The target was an Fe2OG dioxygenase domain-containing protein from Pentapetalae.

Target sequence: MGEIEVKHMKVPSVQELAKKKLVTIPSRYVRDDQDRSIATSNYKQVPVIDMQRLINSNDHDFINLELNKLHFAAKDWVVEKMKHETKKFFDLPLKEKKFEQSSGDIDGFGQLFVVSDEQKLDWADLFYLKTSPTYLRKPIFSKLYLSLRETIEEYTEEIKELSMKVLKLLGKALGIDEEEVKSVFEEGMQSMRMNYYPPCPQPNKVMGLTPHLDATCLTILLQANETQGLQIRKDGIWIPIEPLPNAFIVNVGDAFEIFSNGIYRSIEHRSVVSSEKERISVATFQSPRLDGLLGPSSSLVTVDNPPKFKNIGVTEYYKGFFTRELVGKSYILSNEIYKSIEHRSVVNSDKERISVATFQSPRLDGILGPSSSLVTRGGTPS

Starting minibinder: MKIDPDNQSNAEGHRAVARVLLELILMLEDEDVSDEDREELQRRIDELIYELIAFGRYPVDDD

Folding the sequences together gives this model.
């Protein structure tokens, strides 16, 4: 039992690698598997992609006013301290950024989910921390130097409050009562990831951050400098996101997509790198608590708009999200374990509770909800 | 452990953690597991879920 665990491997700092002024990058960072094409010169047809403007409809003036208030309030001294401390952290000597960790602990400096020497790597260094609730914090949190630790505590508390306000406003735009939104998303897990993307001599050959979707309810991204790198995937194409001064980029995650009955959709995104400039960002992740329930708000479910997701435990959703692809696939030794789960699921799939136990994940169709689901006009994150 | 050529990125590492999660879930379904071991299994399952959430979800090929 104590040996059933993925052994995370340490990899070299990319920031240190970039200091060597290499002409050719190491082959581990070469990502021939990635489509580099982006949207063409018709950017003026694509709306601005920060969350405040994508929520804007012609009839939602009060929502824009409230989001602008949050934007203004969130640009204060706390946000500027967080930018400053993030830059300062990555300017430290490498040995001061690294912390001793147990082999199973992902909190800390470096890349995560590296399990072999053959695995391709992102062109980035990350610093990850669980921040809330406090009982989830790892020992590394108390080892941070005082100014960084205090700034993280102030910043993450402000972002927790901002995130609840944003979620309530999104719910209000859908006609959902604020107390329902609060009860579903309060007391969840919050974590933070500081990202450093050094300049790359061959930027078109690497990824800063591999394409993915957020399994959160809400992700708030702060850029600590002006370098562009974030891209979202819309209608099969990658669209660059321009960082706006004094603004957050807000991404809706899978949990809010489910709550909104697919009206707001989680969107695939990635980071690319620059040949000339570093990019520094801070992502803060808000997730529902595992012991809660999740499903479409009853306020959204009507005869004409039936539920597209079940109302089940948060844990059951996440088990489905992360293990669904493992069901029905053949793997060497672990296949017999996974086939056992698959056989049970197939036999019992005619009952709703059994379908939940087999992880009621949508099929893999790109967007993480049902592909035949609702129009997402109000939920389009681009 | 050999890496499938189609899975040579962070997505493969994330999937390897998900395989451990699935194995722990299967062990929890075993009726012969002691109450002490059930509590430890549940704690580890919850921790893996939090870790997987934090780094997102990777789309899989649709064959």
């Amino acid at each position: 039992m104590g040996e059933i665990e993925v052994k995370h491997m340490k990899v070299p700092s990319v920031q240190e690698l970039a200091k060597k002024k290499l002409v050719t990058i190491p082959s581990r960072y070469v990502r021939d598997d990635q489509d580099r094409s982006i949207a063409t010169s018709n950017y003026k047809q694509v709306p601005v992609i920060d969350m405040q403007r994508l929520i804007n409809s012609n009839d939602h003036d009060f929502i824009n006013l409230e989001l602008n208030k949050l934007h203004f309030a969130a640009k204060d001294w706390v946000v500027e301290k967080m930018k400053h401390e993030t830059k300062k952290f990555f300017d430290l000597p490498l040995k001061e950024k690294k912390f001793e960790q147990s082999s199973g602990d992902i909190d800390g400096f470096g890349q995560l989910f590296v399990v072999s020497d053959e695995q391709k790597l992102d062109w980035a260094d990350l610093f990850y921390l669980k921040t809330s609730p406090t009982y989830l914090r790892k020992p590394i949190f108390s080892k941070l130097y005082l100014s960084l630790r205090e700034t993280i505590e102030e910043y993450t508390e402000e972002i927790k409050e901002l995130s609840m306000k944003v979620l309530k406003l999104l719910g209000k735009a859908l006609g959902i009562d604020e107390e329902e939104v609060k009860s579903v998303f309060e007391e969840g897990m919050q974590s933070m990831r500081m990202n450093y993307y050094p300049p790359c001599p061959q930027p078109n050959k690497v990824m800063g951050l591999t394409p993915h979707l957020d399994a959160t309810c809400l992700t708030i991204l702060l850029q600590a400098n002006e370098t562009q790198g974030l891209q979202i995937r819309k209608d099969g194409i990658w669209i660059p996101i321009e960082p706006l001064p004094n603004a957050f980029i807000v991404n809706v995650g899978d949990a809010f997509e489910i709550f909104s009955n697919g009206i707001y959709r989680s969107i695939e995104h990635r980071s690319v790198v620059s040949s000339e400039k570093e990019r520094i960002s801070v992502a803060t992740f808000q997730s529902p608590r595992l012991d809660g329930l999740l499903g479409p708000s009853s306020s959204l479910v009507t005869v004409d708009n039936p539920p597209k997701f079940k109302n089940i435990g948060v844990t059951e959703y996440y088990k489905g999200f992360f293990t669904r692809e493992l069901v029905g696939k053949s793997y060497i030794l672990s296949n017999e374990i996974y086939k056992s789960i698959e056989h049970r699921s197939v036999v019992n799939s005619d009952k709703e509770r059994i379908s939940v136990a087999t992880f009621q994940s949508p099929r893999l169709d790109g967007i993480l909800g049902p592909s035949s689901s609702l129009v997402t006009r109000g939920g389009t994150p681009s | 452990m050999k890496i499938d050529p189609d899975n040579q990125s962070n997505a493969e590492g994330h999937r390897a953690v998900a395989r451990v999660l699935l194995e722990l879930i299967l062990m929890l379904e075993d009726e012969d597991v002691s109450d002490e071991d059930r509590e430890e299994l549940q704690r580890r399952i919850d921790e893996l879920i939090y870790e997987l959430i934090a780094f997102g979800r990777y789309p899989v090929d649709d064959d």

All structures and binding changes here were computed, not measured.

The first mutant was Gln8→Asn + His14→Arg + Met27→Arg, and the call was no real difference in predicted binding. Binder position 8 lost its backbone hydrogen bond to target Lys120, position 14 left target Phe113 and Phe322, and position 27 loosened against target Met1 and Ile4. New packing elsewhere, including binder Ala18 against target Leu326, may have compensated. The starting design remained the running best.

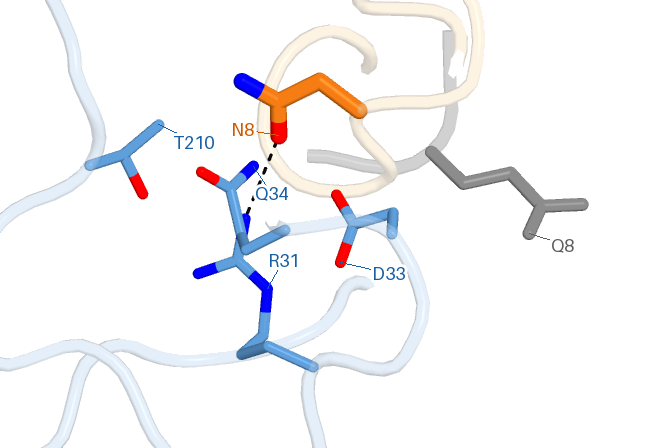
Gln8→Asn near target Arg31, Asp33 and Thr210, with the old binder overlaid on the new pose, the old side chain gray, the new one orange and target residues blue. Dashes in these pictures mark polar contacts in a single prediction; the text counts only contacts that most of the models share.

With Leu41→Ala + Asp46→Thr + Ile53→Leu on the binder, predicted binding went up against the running best. In the second helix, Ala41 let go of target Met1, and Thr46 only grazed target Leu290. Leu53, however, kept isoleucine's contacts with target Tyr318 and Phe322 and added Met189, Ala215 and Thr216. Leucine branches farther from the backbone, which may have suited this largely hydrophobic pocket, though its effect was not isolated. All three mutations were carried forward.

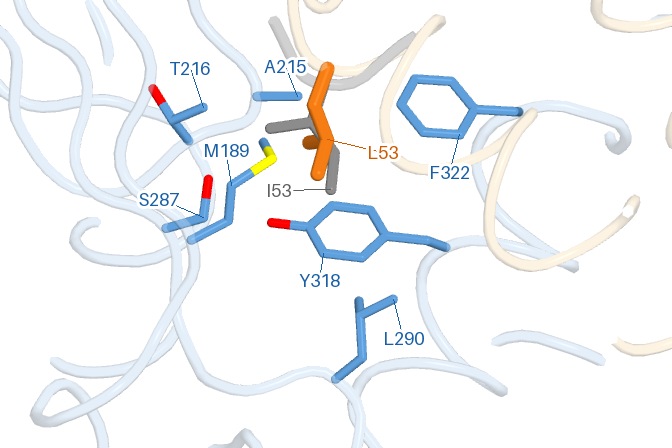
Ile53→Leu among target Met189, Ala215, Thr216, Tyr318 and Phe322.

If the binder took on Ile3→Tyr + Ala16→Val + Leu52→Val, its engagement with the target was expected to be severely impaired. Binder Tyr3 found target Pro211, while the valines at 16 and 52 still met target Val115 and Phe322, respectively. But binder Leu53 lost target Phe322, and binder Ala54 lost target Phe113. Valine, branched close to the backbone, perhaps unsettled the end of the second helix.

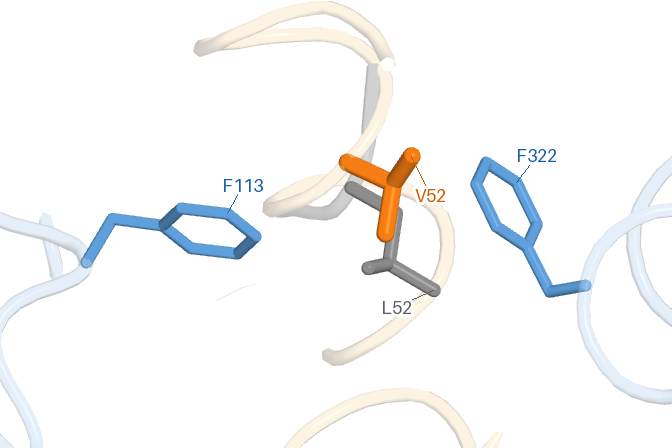
Leu52→Val beside target Phe113 and Phe322.

The Asn10→Gly + Glu12→Ala + Leu53→Ile variant showed reduced predicted binding. In the binder's first helix, Gly10 gave up hydrogen bonds to target Thr210 and the Leu112 backbone, although Ala12 picked up target Gln119. Restoring isoleucine at binder position 53 removed the contact with target Met189. Either loss could have contributed, as could glycine's tendency to loosen a helix.

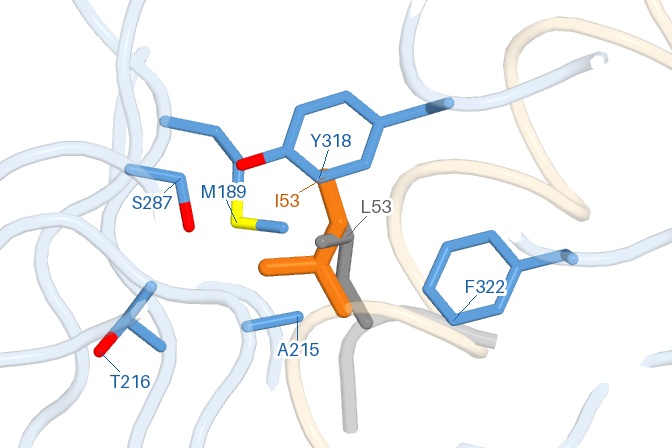
Leu53→Ile with target Met189, Ala215, Thr216, Tyr318 and Phe322.

The Asn7→Arg + Gly13→Ala + Ala54→Pro change hurt modelled binding badly. Binder Arg7 gained a salt bridge to target Glu268, and binder Ala13 settled against target Phe113. Binder Pro54 kept alanine's contacts with target Tyr128 and Arg193, but not Phe113. Elsewhere, the first helix lost contacts with target Gln119, Phe322 and Thr323. Proline lacks the backbone hydrogen that a helix uses, so strain was one plausible cause.

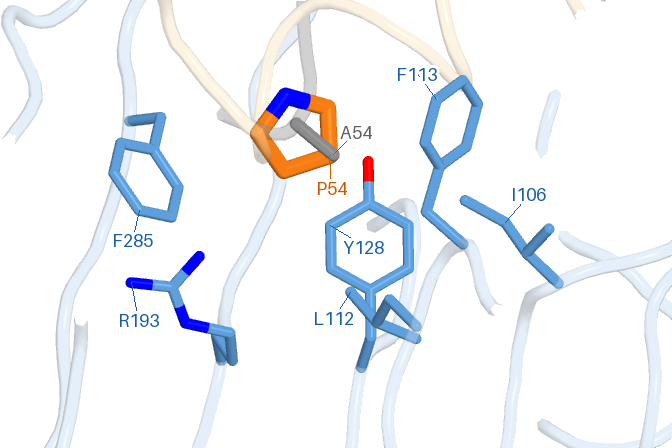
Ala54→Pro near target Phe113, Tyr128, Arg193 and Phe285.

For Ala18→Ser + Val20→Glu + Leu24→Ala, the computed call was about the same. Binder Ser18 and Glu20 formed hydrogen bonds to the target backbone at Phe322 and Val6, respectively. However, Glu20 gave up valine's packing against target Ile4 and Val6 and sat near the similarly charged Glu5, while binder position 24 also lost target Ile4. Polar gains seemed to offset hydrophobic losses, and the mutations were not kept.

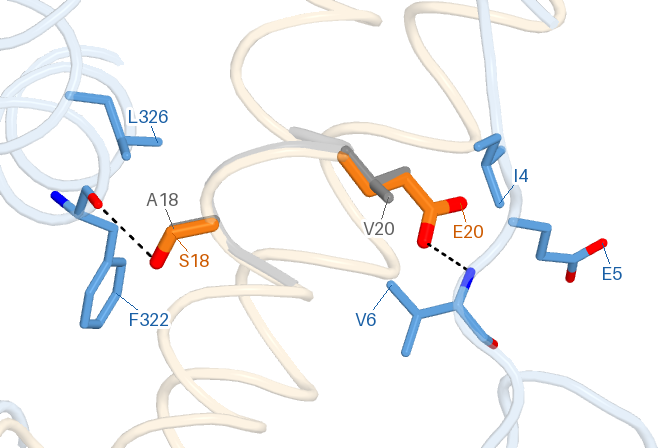
Val20→Glu + Ala18→Ser with target Ile4, Glu5, Val6 and Phe322.

With Asn10→Arg + Glu51→Asn + Asp63→Arg on the binder, predicted binding rose above the running best. Binder Arg10 kept the hydrogen bond to the target's Leu112 backbone and added a salt bridge to Asp122 and a backbone hydrogen bond to Gln119. Its long side chain lay along target Lys120, Leu121, Thr210 and even the positively charged Arg31. Binder Asn51 traded a hydrogen bond with target His8 for bonds to Lys130 and the Gly104 backbone, while binder Arg63 merely brushed target Ser345. The contacts suggested that positions 10 and 51 mattered most, and all three mutations went forward.

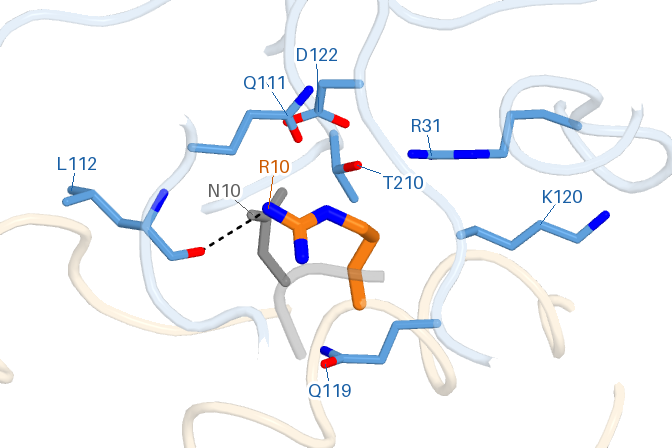
Asn10→Arg among target Arg31, Leu112, Gln119, Lys120, Asp122 and Thr210.

If the binder then took on Arg10→Ser + Leu22→Phe + Arg44→Val, its engagement was predicted to suffer. Binder Ser10 appeared too short to maintain arginine's network around target Asp122, and binder Val44 lost hydrogen bonds to the target backbone at Met1 and Ile4. Binder Phe22 exchanged target Val327 for Tyr331. Removing either arginine could have explained the drop.

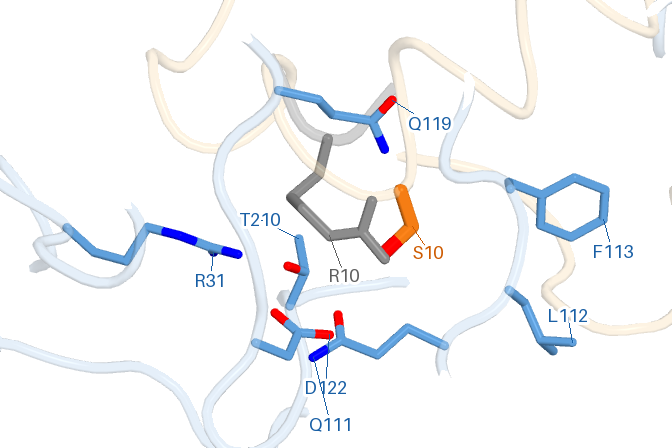
Arg10→Ser near target Leu112, Gln119, Asp122 and Thr210.

The Glu23→Ala + Glu40→Arg + Tyr50→Leu variant showed essentially unchanged predicted binding. Binder position 23 eased away from target Ile4, and position 40 stayed against target Met1 despite its reversed charge. Binder Leu50 retained target Lys130 and Met189, lost Leu136 and Leu290, and gained Ser191 and a backbone hydrogen bond to Tyr128. The aromatic ring seemed dispensable in this combination, but the running best stood.

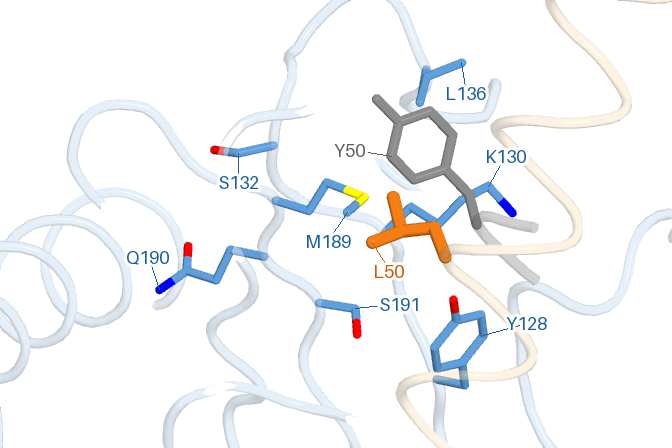
Tyr50→Leu with target Tyr128, Lys130, Leu136, Met189 and Ser191.

The Ser9→Thr + Arg10→Asn + Tyr50→Thr change weakened computed binding. Binder Asn10 made hydrogen bonds to target Asp122 and Thr210, but lacked arginine's salt bridge and broad packing. Binder Thr9 lost target Lys120, and binder Thr50 lost target Leu290. This again fitted a preference for arginine at position 10, without isolating it.

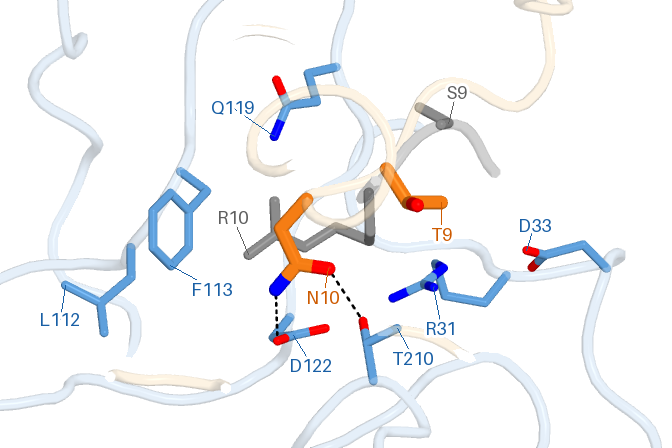
Arg10→Asn + Ser9→Thr beside target Arg31, Gln119, Asp122 and Thr210.

For Arg10→Asn + Glu23→Arg + Ala54→Pro, the call on predicted binding was far worse. This time binder Asn10 only skimmed target Leu112 and Gln119, while binder position 23 stayed against target Ile4. Binder Pro54 gained target Phe285 but lost the backbone hydrogen bond to Arg193. Both mutants with this proline fell steeply, yet the earlier one kept that bond, so helix strain was a more consistent suspect.

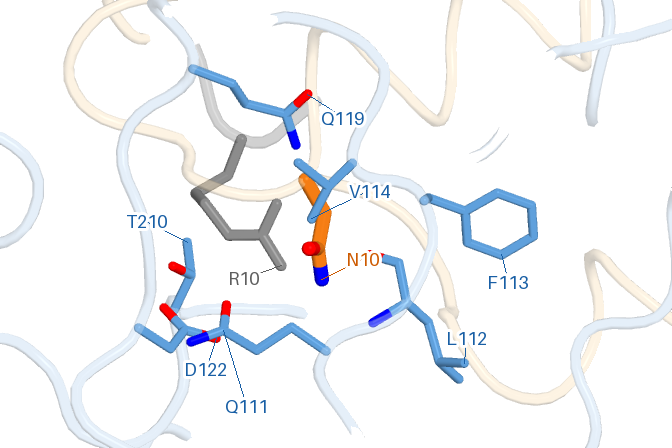
Arg10→Asn near target Leu112, Gln119, Asp122 and Thr210.

With Leu24→Val + Ile49→Gly + Val60→Lys on the binder, modelled binding fell far below the running best. Binder Val24 reached target Ile4, and binder Lys60 formed a salt bridge with target Glu325. But Gly49 had no side chain to replace isoleucine against target Leu290 and Tyr318. The pose shifted, and binder Arg10 lost contacts with target Arg31, Gln119 and Lys120. Removing a hydrophobic support may have let the whole binder slip.

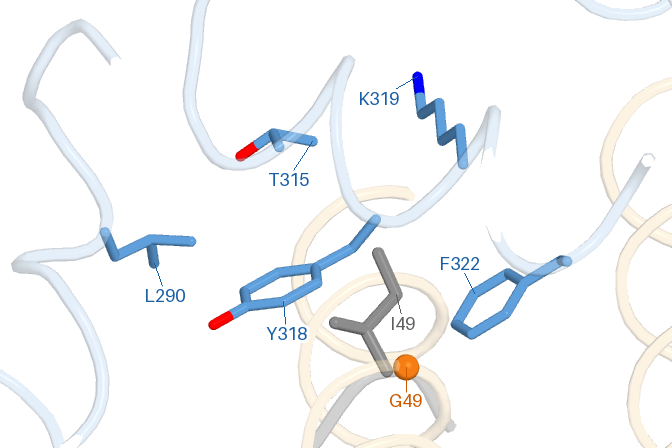
Ile49→Gly with target Leu290, Tyr318 and Phe322.

If the binder took on Ala16→Val + Asn51→Tyr + Phe55→Leu, weaker engagement was expected. Binder Tyr51 kept the hydrogen bond to target Lys130, lost that to Gly104, and added bonds to Asp105, Asp107 and the Ile106 backbone. Meanwhile, binder Leu55 kept target Phe113 but lost Leu209 and His212, and binder Val16 lost target Val6. The missing packing may have outweighed tyrosine's gains.

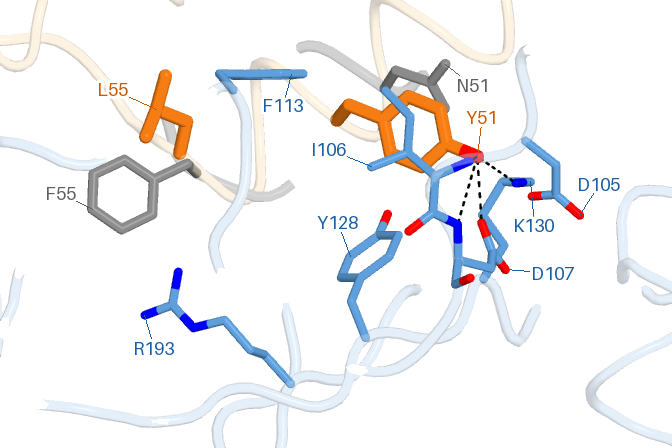
Asn51→Tyr + Phe55→Leu among target Asp105, Ile106, Asp107, Phe113, Tyr128 and Lys130.

The best design overall carried Asn10→Arg + Leu41→Ala + Asp46→Thr + Glu51→Asn + Ile53→Leu + Asp63→Arg. It was predicted to bind far better than the start, with a confidently modelled interface.

Final sequence: MKIDPDNQSRAEGHRAVARVLLELILMLEDEDVSDEDREEAQRRITELIYNLLAFGRYPVDDR

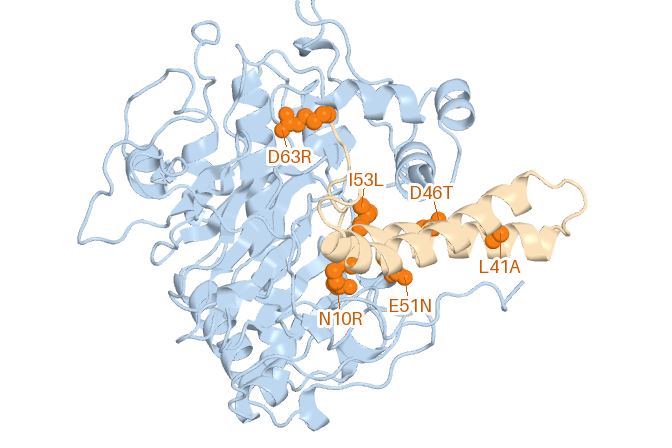
The final complex, with the target pale blue, the binder pale orange and side chains that differ from the start as orange spheres.

So what did this target want? Since mutations always came in groups, each preference was an inference. In the binder's first helix, the predictions favored a long, positive side chain at position 10, reaching target Asp122. In the second, they favored hydrophobic packing: binder Ile49 against target Leu290 and Tyr318, binder Leu53 in the pocket around target Met189 and Phe322, and binder Phe55 against target Phe113, Leu209 and His212. Alongside these came a neutral, polar asparagine at binder position 51, a small alanine at 54 and an arginine at 44 bonded to the target backbone.

Binder positions 20, 40 and 50 tolerated some change. The predictions disfavored combinations with proline at 54, glycine at 49, valine at 16 or 52, or a shorter replacement for Arg10, and a new salt bridge at binder position 7 or 60 did not rescue the mutants that made one.